# A minibinder against a streptococcal DUF5067 protein

The starting design was a 65-residue minibinder, modelled lying along an exposed β-strand edge of its target, a DUF5067 domain-containing protein from Streptococcus. The target sequence may represent just one domain of that protein.

Target: MTFKSKDGTYILEHASADFGYDKVKEVSDYQSNWTKEDYDKLTVGTQADLLKGTRLSDVVSNHSEASFSTHELTQTDEGDLTQKVSLSFYDYSPGSGKLKTVHLTFDYDKRENEYFLTDKSDE

Starting design: MLTIRVEKADGRLRFEPPAPNAIIEPRVEPDDEYITRYVRVRGQLWRVTVPKRGLVNEAIIELLQ

The predicted pose of the binder on its target:
């Protein structure tokens, strides 16, 4: 969460603008299907070796819906662009072998035109 | 530093203003697979296009001017 700052930086006020939106597809109450096995196969990259991380495209091929997702683009004062995607998956009635929550954060690499995993956590 | 953030949760799309003086234009007709918003900030015009279904990873944030 970005906190409001006035110290010579951009002031980000969270005036939530809920512009209305057609309801999410009623076909399913979305429910995560993550297993511990699938979670443990995820590889976390670092800024020094981002390509080590699992590709977002590989994750979404089997997990195409999430309970919460964000896309963030940041432009530095020098004009450089960075992008981040965060996904949260909840299983409201987890069965045996299933995780209750999975949280993933991906950083964009413009050379590969792809997002790579930089953080994972579960409960 | 300028940050444009889009979040999707609970059937809703939320845009956070990147600056106090940013202008987010009113919603236009939405009968498409996408929701589009224009953000004016720091003399720049950005177009944010977000799919109505699925994840925001297919969102497109473009500098137009």

The binder's first strand extended the target's sheet, with L2, I4, V6 and K8 making backbone hydrogen bonds to target Q75, L73, H71 and S69, respectively. Binder R5 formed a salt bridge with target E72, while binder W46 and I61 rested against target L73. The binder loop at 55–59 covered a patch that included target L56, V60, H71, V85 and L87. Further away, binder F15 and I24 touched target F19.

All structures and binding changes described here are computational predictions rather than experimental observations. Each trial made one mutation in the reference, meaning the best design up to that point.

## Strand 1 and the binder's C-terminal half

Trial 1, P51I, gave a predicted loss in binding. Binder P51, in strand 4, had no consistent contact with the target, and the mutant could not be placed with confidence. The contacts offer no explanation, though a β-branched side chain here may have disturbed the binder's own structure.

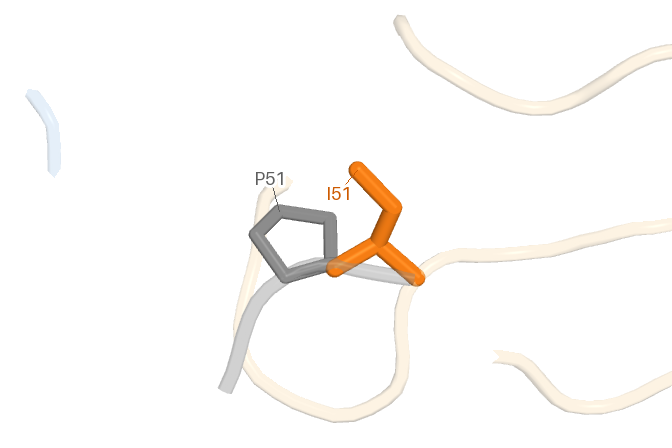
P51I, with no target residue near enough to draw; in the close-ups, the old side chain is gray, the new one orange and target residues blue. Dashes in these pictures mark polar contacts in a single prediction; the discussion ignores those that don't recur across predictions.

In trial 2, I61L was predicted to weaken binding greatly. The isoleucine, in binder strand 5, had nestled against target H71 and L73, whereas leucine yielded no reliable model of the complex. The two side chains are isomers, which suggests that the position of the branch mattered, either for the fit or for the strand.

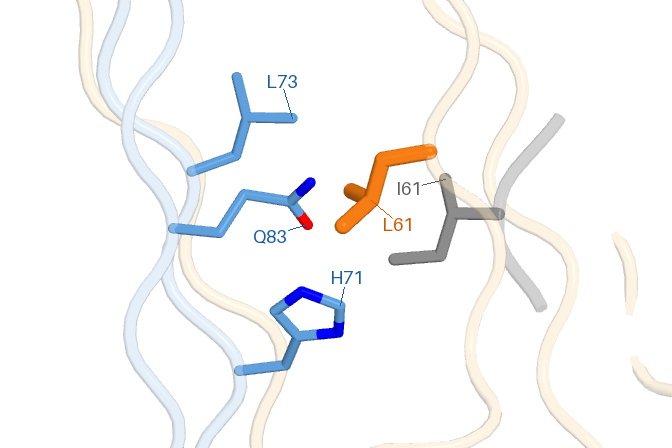
I61L, shown with target H71, L73 and Q83.

A large predicted loss followed L2P in trial 3. Binder L2 had paired through its backbone with target Q75, and the mutant's placement was uncertain. Proline lacks an amide hydrogen and suits a paired strand poorly, but removing the leucine side chain may have been costly in itself.

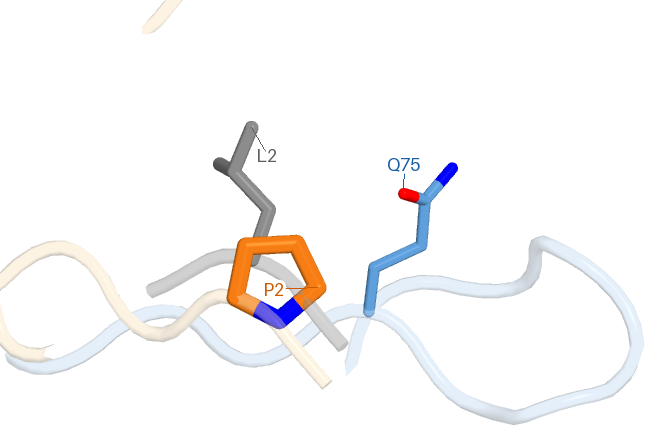
L2P beside target Q75.

Trial 4, P51M, left predicted binding about the same. Like proline, methionine made no lasting contact with the target, although binder I24 slipped off target F19. Position 51 apparently did not require proline, so the earlier loss may have reflected isoleucine's shape.

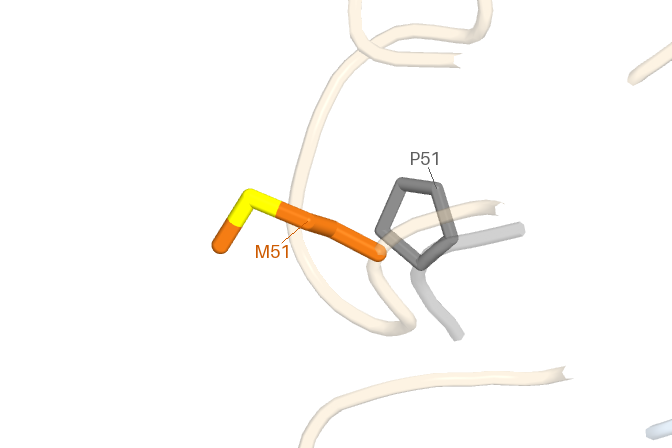
P51M, with no target residue close enough to be shown.

N57F, in trial 5, also made little difference to predicted binding. In the binder loop, phenylalanine kept asparagine's contacts with target L56 and V85 and added target V60. Binder I35 reached target F19 as I24 left it, binder L55 lost target S64, and binder V56 lost its backbone hydrogen bond to target H71. These losses may have offset the added nonpolar contact. The starting design remained the reference.

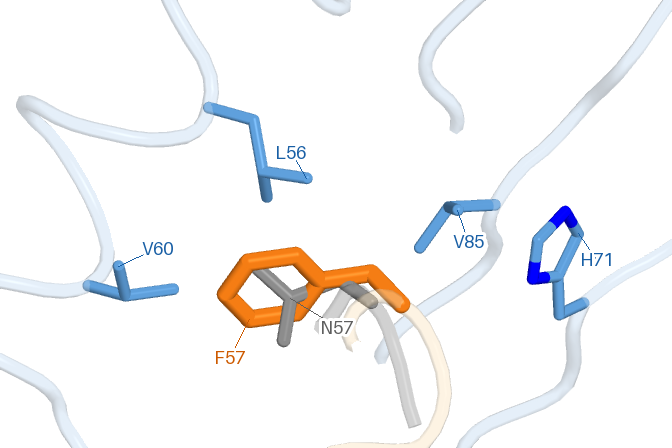
N57F among target L56, V60, H71 and V85.

## The binder's first two strands and the 55–59 loop

Trial 6, F15I, produced a predicted gain. The phenylalanine, in binder strand 2, had lain against target F19, while isoleucine only grazed target A15. However, the binder shifted position. Its L13 and I35 now met target F19, and its D10 hydrogen-bonded to target Y30, while I24 lost target F19 and L55 lost target A66. The smaller, strand-favoring residue probably allowed a better overall seating. F15I was carried into the reference.

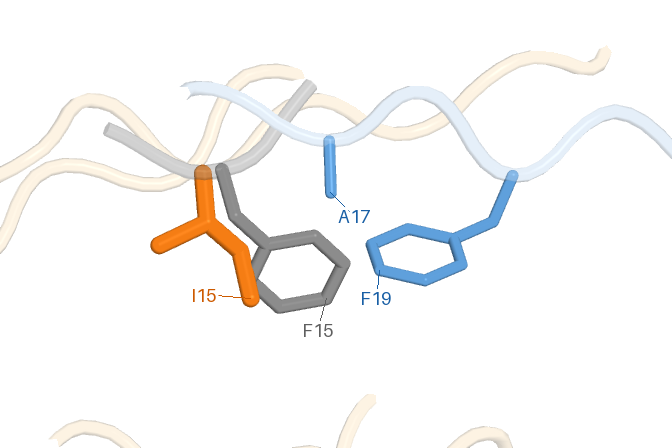
F15I, shown with target A17 and F19.

In trial 7, E58V was predicted to strengthen binding. The glutamate, in the binder loop, had only brushed target H71, whereas valine settled against target Y115. A compact nonpolar group plausibly suited this aromatic neighbor better than a carboxylate, which is costly to shield from water. The reference now carried F15I and E58V.

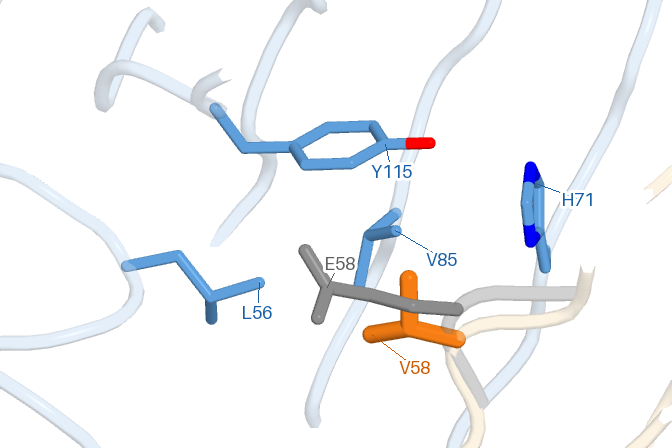
E58V among target L56, H71, V85 and Y115.

R5N brought a predicted loss in trial 8. From binder strand 1, arginine had lain across target T70 and E72 and formed a salt bridge with E72. Asparagine made only glancing contact with target T70, H71 and E72, presumably lacking both the reach and the charge to replace it.

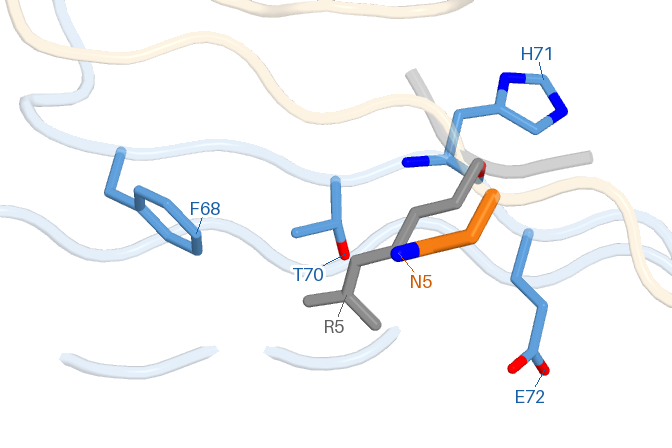
R5N opposite target F68, T70, H71 and E72.

Trial 9, I15V, was predicted to weaken binding. In the current reference, binder I15 made a backbone hydrogen bond with target A17 and leaned on target F19. Valine held no consistent contact, and binder L13 also lost target F19. The position seemed to have a preferred size, with phenylalanine too bulky and valine too short.

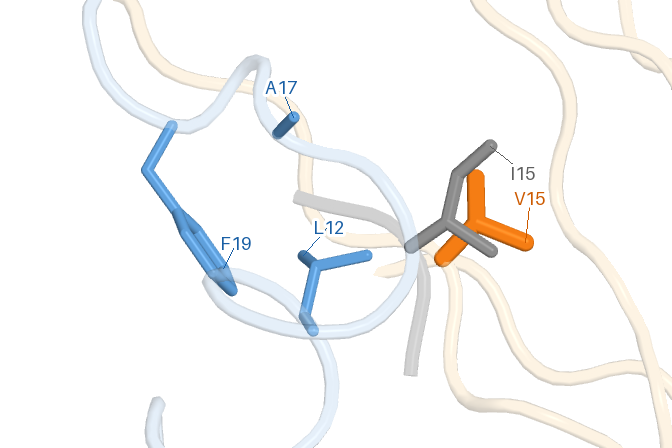
I15V, shown with target L12, A17 and F19.

With L2Q in trial 10 came a large predicted loss. Glutamine preserved the backbone pairing with target Q75 and even added a hydrogen bond to that residue, so the contacts do not account for the result. Since proline also fared badly, the leucine side chain itself probably mattered, perhaps for the binder's own hydrophobic packing.

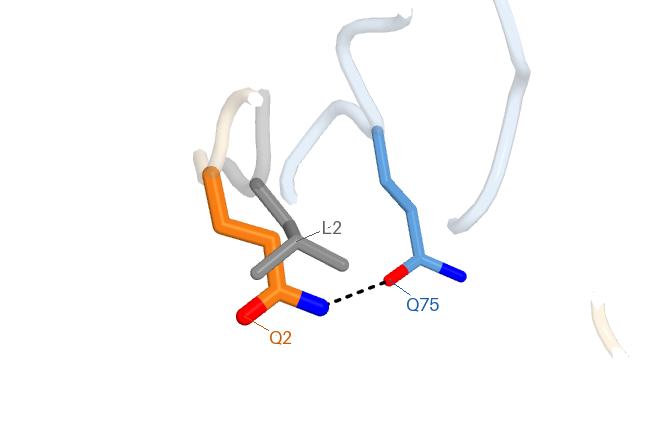
L2Q next to target Q75.

## Backbone pairing on either side of the target's sheet

In trial 11, L13P was predicted to weaken binding sharply. The leucine, in binder strand 2, had engaged target F19 through both a backbone hydrogen bond and nonpolar contact. Proline kept neither and touched target Y21 instead. Its missing amide hydrogen and short ring likely undid both roles at once.

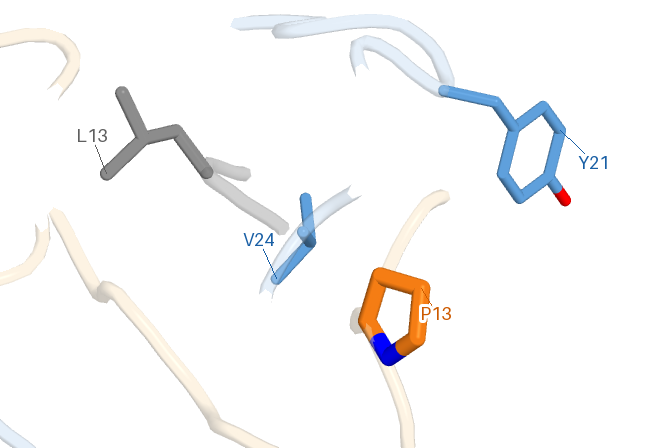
L13P with target Y21 and V24, the old binder overlaid on the new pose.

Trial 12, P17V, gave a predicted gain. The proline, further along binder strand 2, had rested against target A15 and S16. Valine made a backbone hydrogen bond with target A15, and binder A19 formed another with target E13. Binder V56 also gained contact with target S64, while binder T3 lost its hydrogen bond to target T74. Restoring an amide hydrogen with a strand-favoring residue probably let the pairing run further. P17V joined F15I and E58V in the reference.

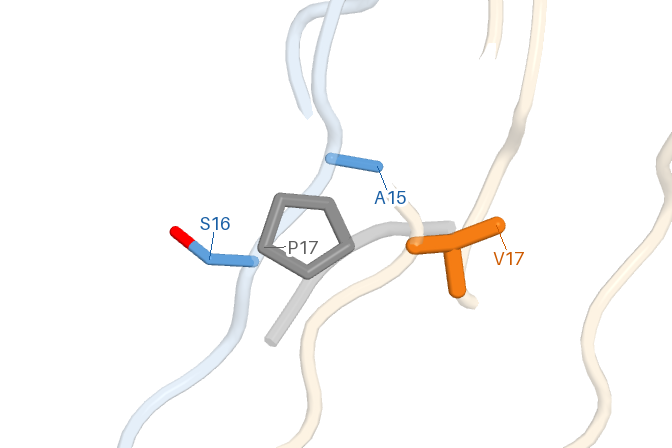
P17V alongside target A15 and S16.

V6S resulted in a predicted loss in trial 13. Serine retained valine's backbone pairing with target H71, but binder L55 lost its backbone hydrogen bond to target S69. A small polar residue may have given less support to binder strand 1 and, indirectly, to the loop.

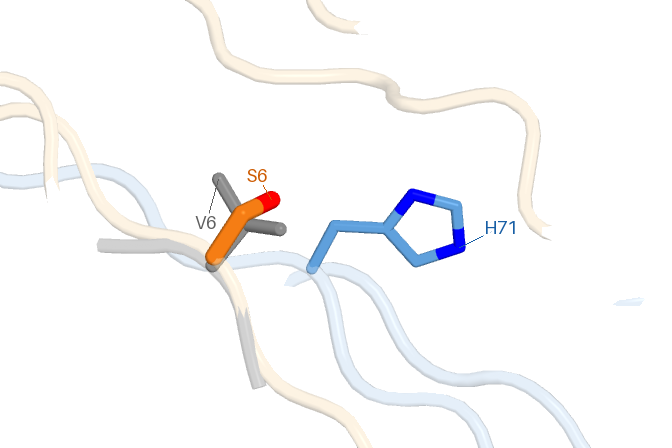
V6S beside target H71.

## Around the paired strands

Trial 14, R37E, was predicted to weaken binding. Both arginine and glutamate reached target F19 from binder strand 3, so the contacts alone do not explain the change. One possibility is that a negative charge was unwelcome near that aromatic ring and its acidic neighbor, target D18.

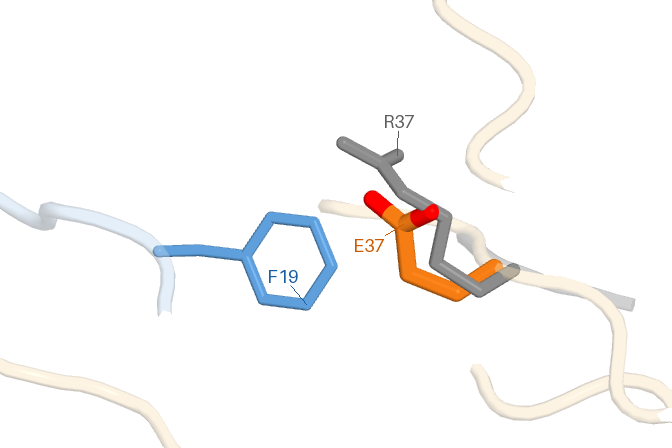
R37E, shown with target F19.

A predicted loss came with P26V in trial 15. The proline, in a binder loop, had only skimmed target D7, and valine had no persistent contact. Elsewhere, backbone hydrogen bonds disappeared between binder A19 and target E13 and between binder L55 and target S69. This proline may have helped hold the binder in shape.

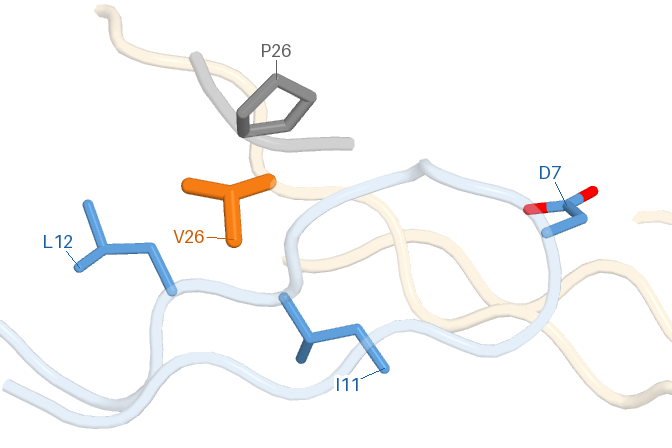
P26V, shown with target D7, I11 and L12.

In trial 16, E7Q left predicted binding essentially unchanged. Glutamate and glutamine both lay against target T70 from binder strand 1. They are similar in size and shape, and the charge seemed to matter little here. The reference kept E7.

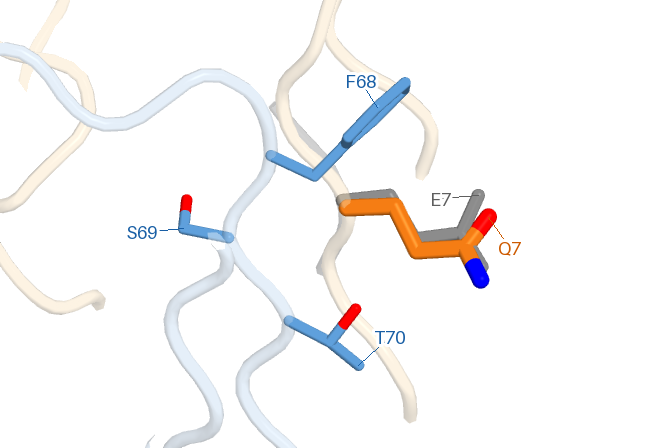
E7Q opposite target F68, S69 and T70.

L55R, in trial 17, was predicted to weaken binding. The leucine, in the binder loop, had fitted against target A66, S67 and F68. Arginine kept the A66 contact and the backbone hydrogen bond to target S69, but exchanged S67 and F68 for target Y30 and a salt bridge with target E65. The new ion pair apparently did not repay the loss of leucine's close fit.

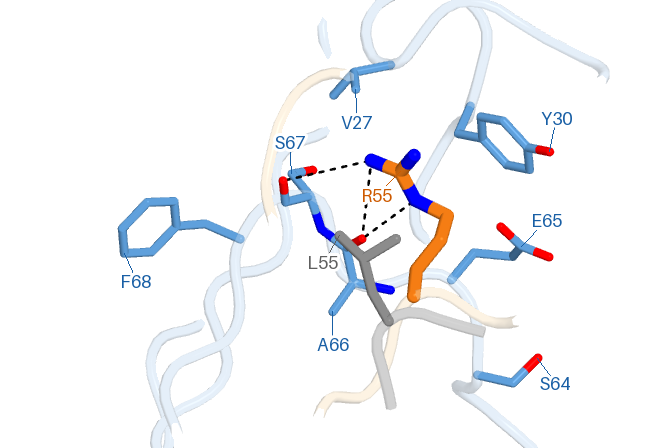
L55R among target V27, Y30, S64, E65, A66, S67 and F68.

Trial 18, P18A, gave a predicted loss. Just beyond binder strand 2, proline and alanine alike made only slight contact with target E13 and H14. Binder R42 gained a hydrogen bond to target Q75, but binder V58 came away from target Y115. The effect was probably indirect, with proline's rigidity helping to set the binder's position.

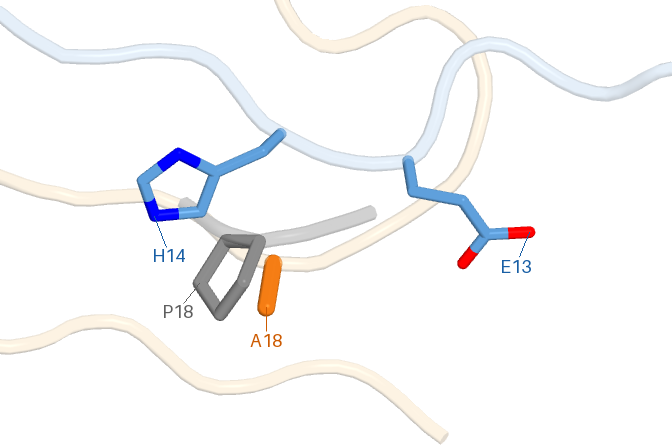
P18A near target E13 and H14.

In trial 19, R37W produced no appreciable change in predicted binding. Tryptophan contacted target A17 where arginine had contacted target F19. Binder I15 likewise switched from F19 to A17, and binder K52 reached F19, while binder I24 lost target A17 and binder V58 lost target Y115. The rearrangement seemed to balance out. A positive charge was apparently dispensable at position 37, even though a negative one was disfavored. R37W was not kept.

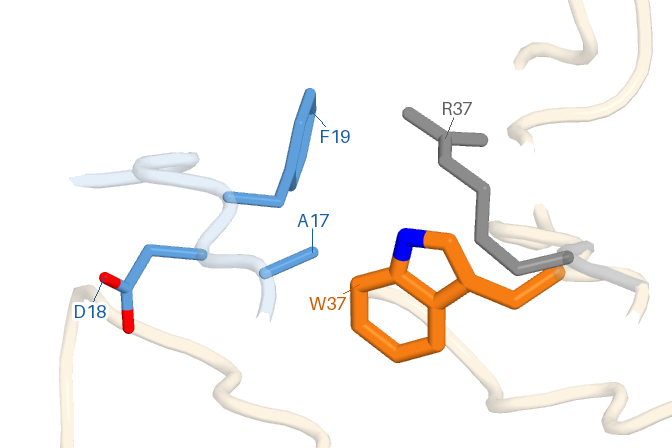
R37W beside target A17, D18 and F19.

## The interface as a whole

The best design was the one from trial 12, combining F15I, E58V and P17V. It showed a large predicted gain in binding over the start, and its interface was modelled with confidence.

Final design: MLTIRVEKADGRLRIEVPAPNAIIEPRVEPDDEYITRYVRVRGQLWRVTVPKRGLVNVAIIELLQ

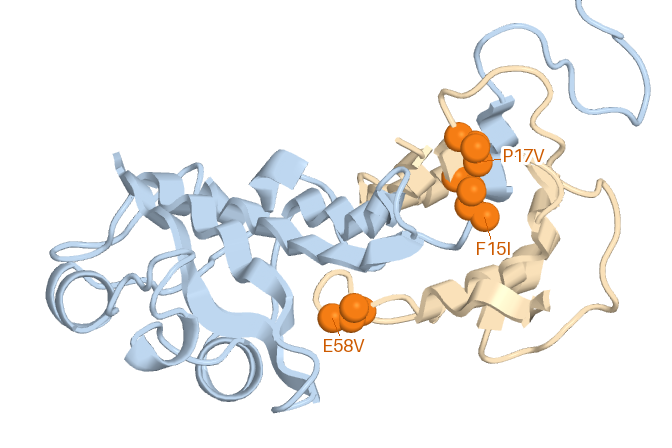
The final complex, with the target in pale blue, the binder in pale orange and the side chains that differ from the start as orange spheres.

The predictions favored a binder that paired with two stretches of target backbone. Binder strand 1 ran along target S69 to Q75. There, leucine was preferred at position 2, valine at 6, and arginine at 5, opposite target E72. Position 7 accepted either glutamate or glutamine.

The second pairing joined binder G11, L13, I15, V17 and A19 to target Y21, F19, A17, A15 and E13, respectively, with a salt bridge between binder R14 and target D18. This stretch favored nonpolar residues able to form a regular strand: leucine at 13 and isoleucine at 15, both against target F19, and valine at 17.

The remaining contacts favored well-fitted hydrophobic side chains: binder L55 against target A66 to F68, binder V58 against target H71, V85 and Y115, and binder I61 against target H71 and L73. Shape appeared to count as much as hydrophobicity, since leucine could not replace I61 and valine could not replace I15.

The predictions argued against proline within the paired strands, at binder positions 2, 13 and 17, but favored keeping it in the loops at 18 and 26. They also disfavored glutamate at 37 and isoleucine at 51. Above all, they cautioned against trading a well-placed nonpolar residue for an extra hydrogen bond or salt bridge, as at binder positions 2 and 55.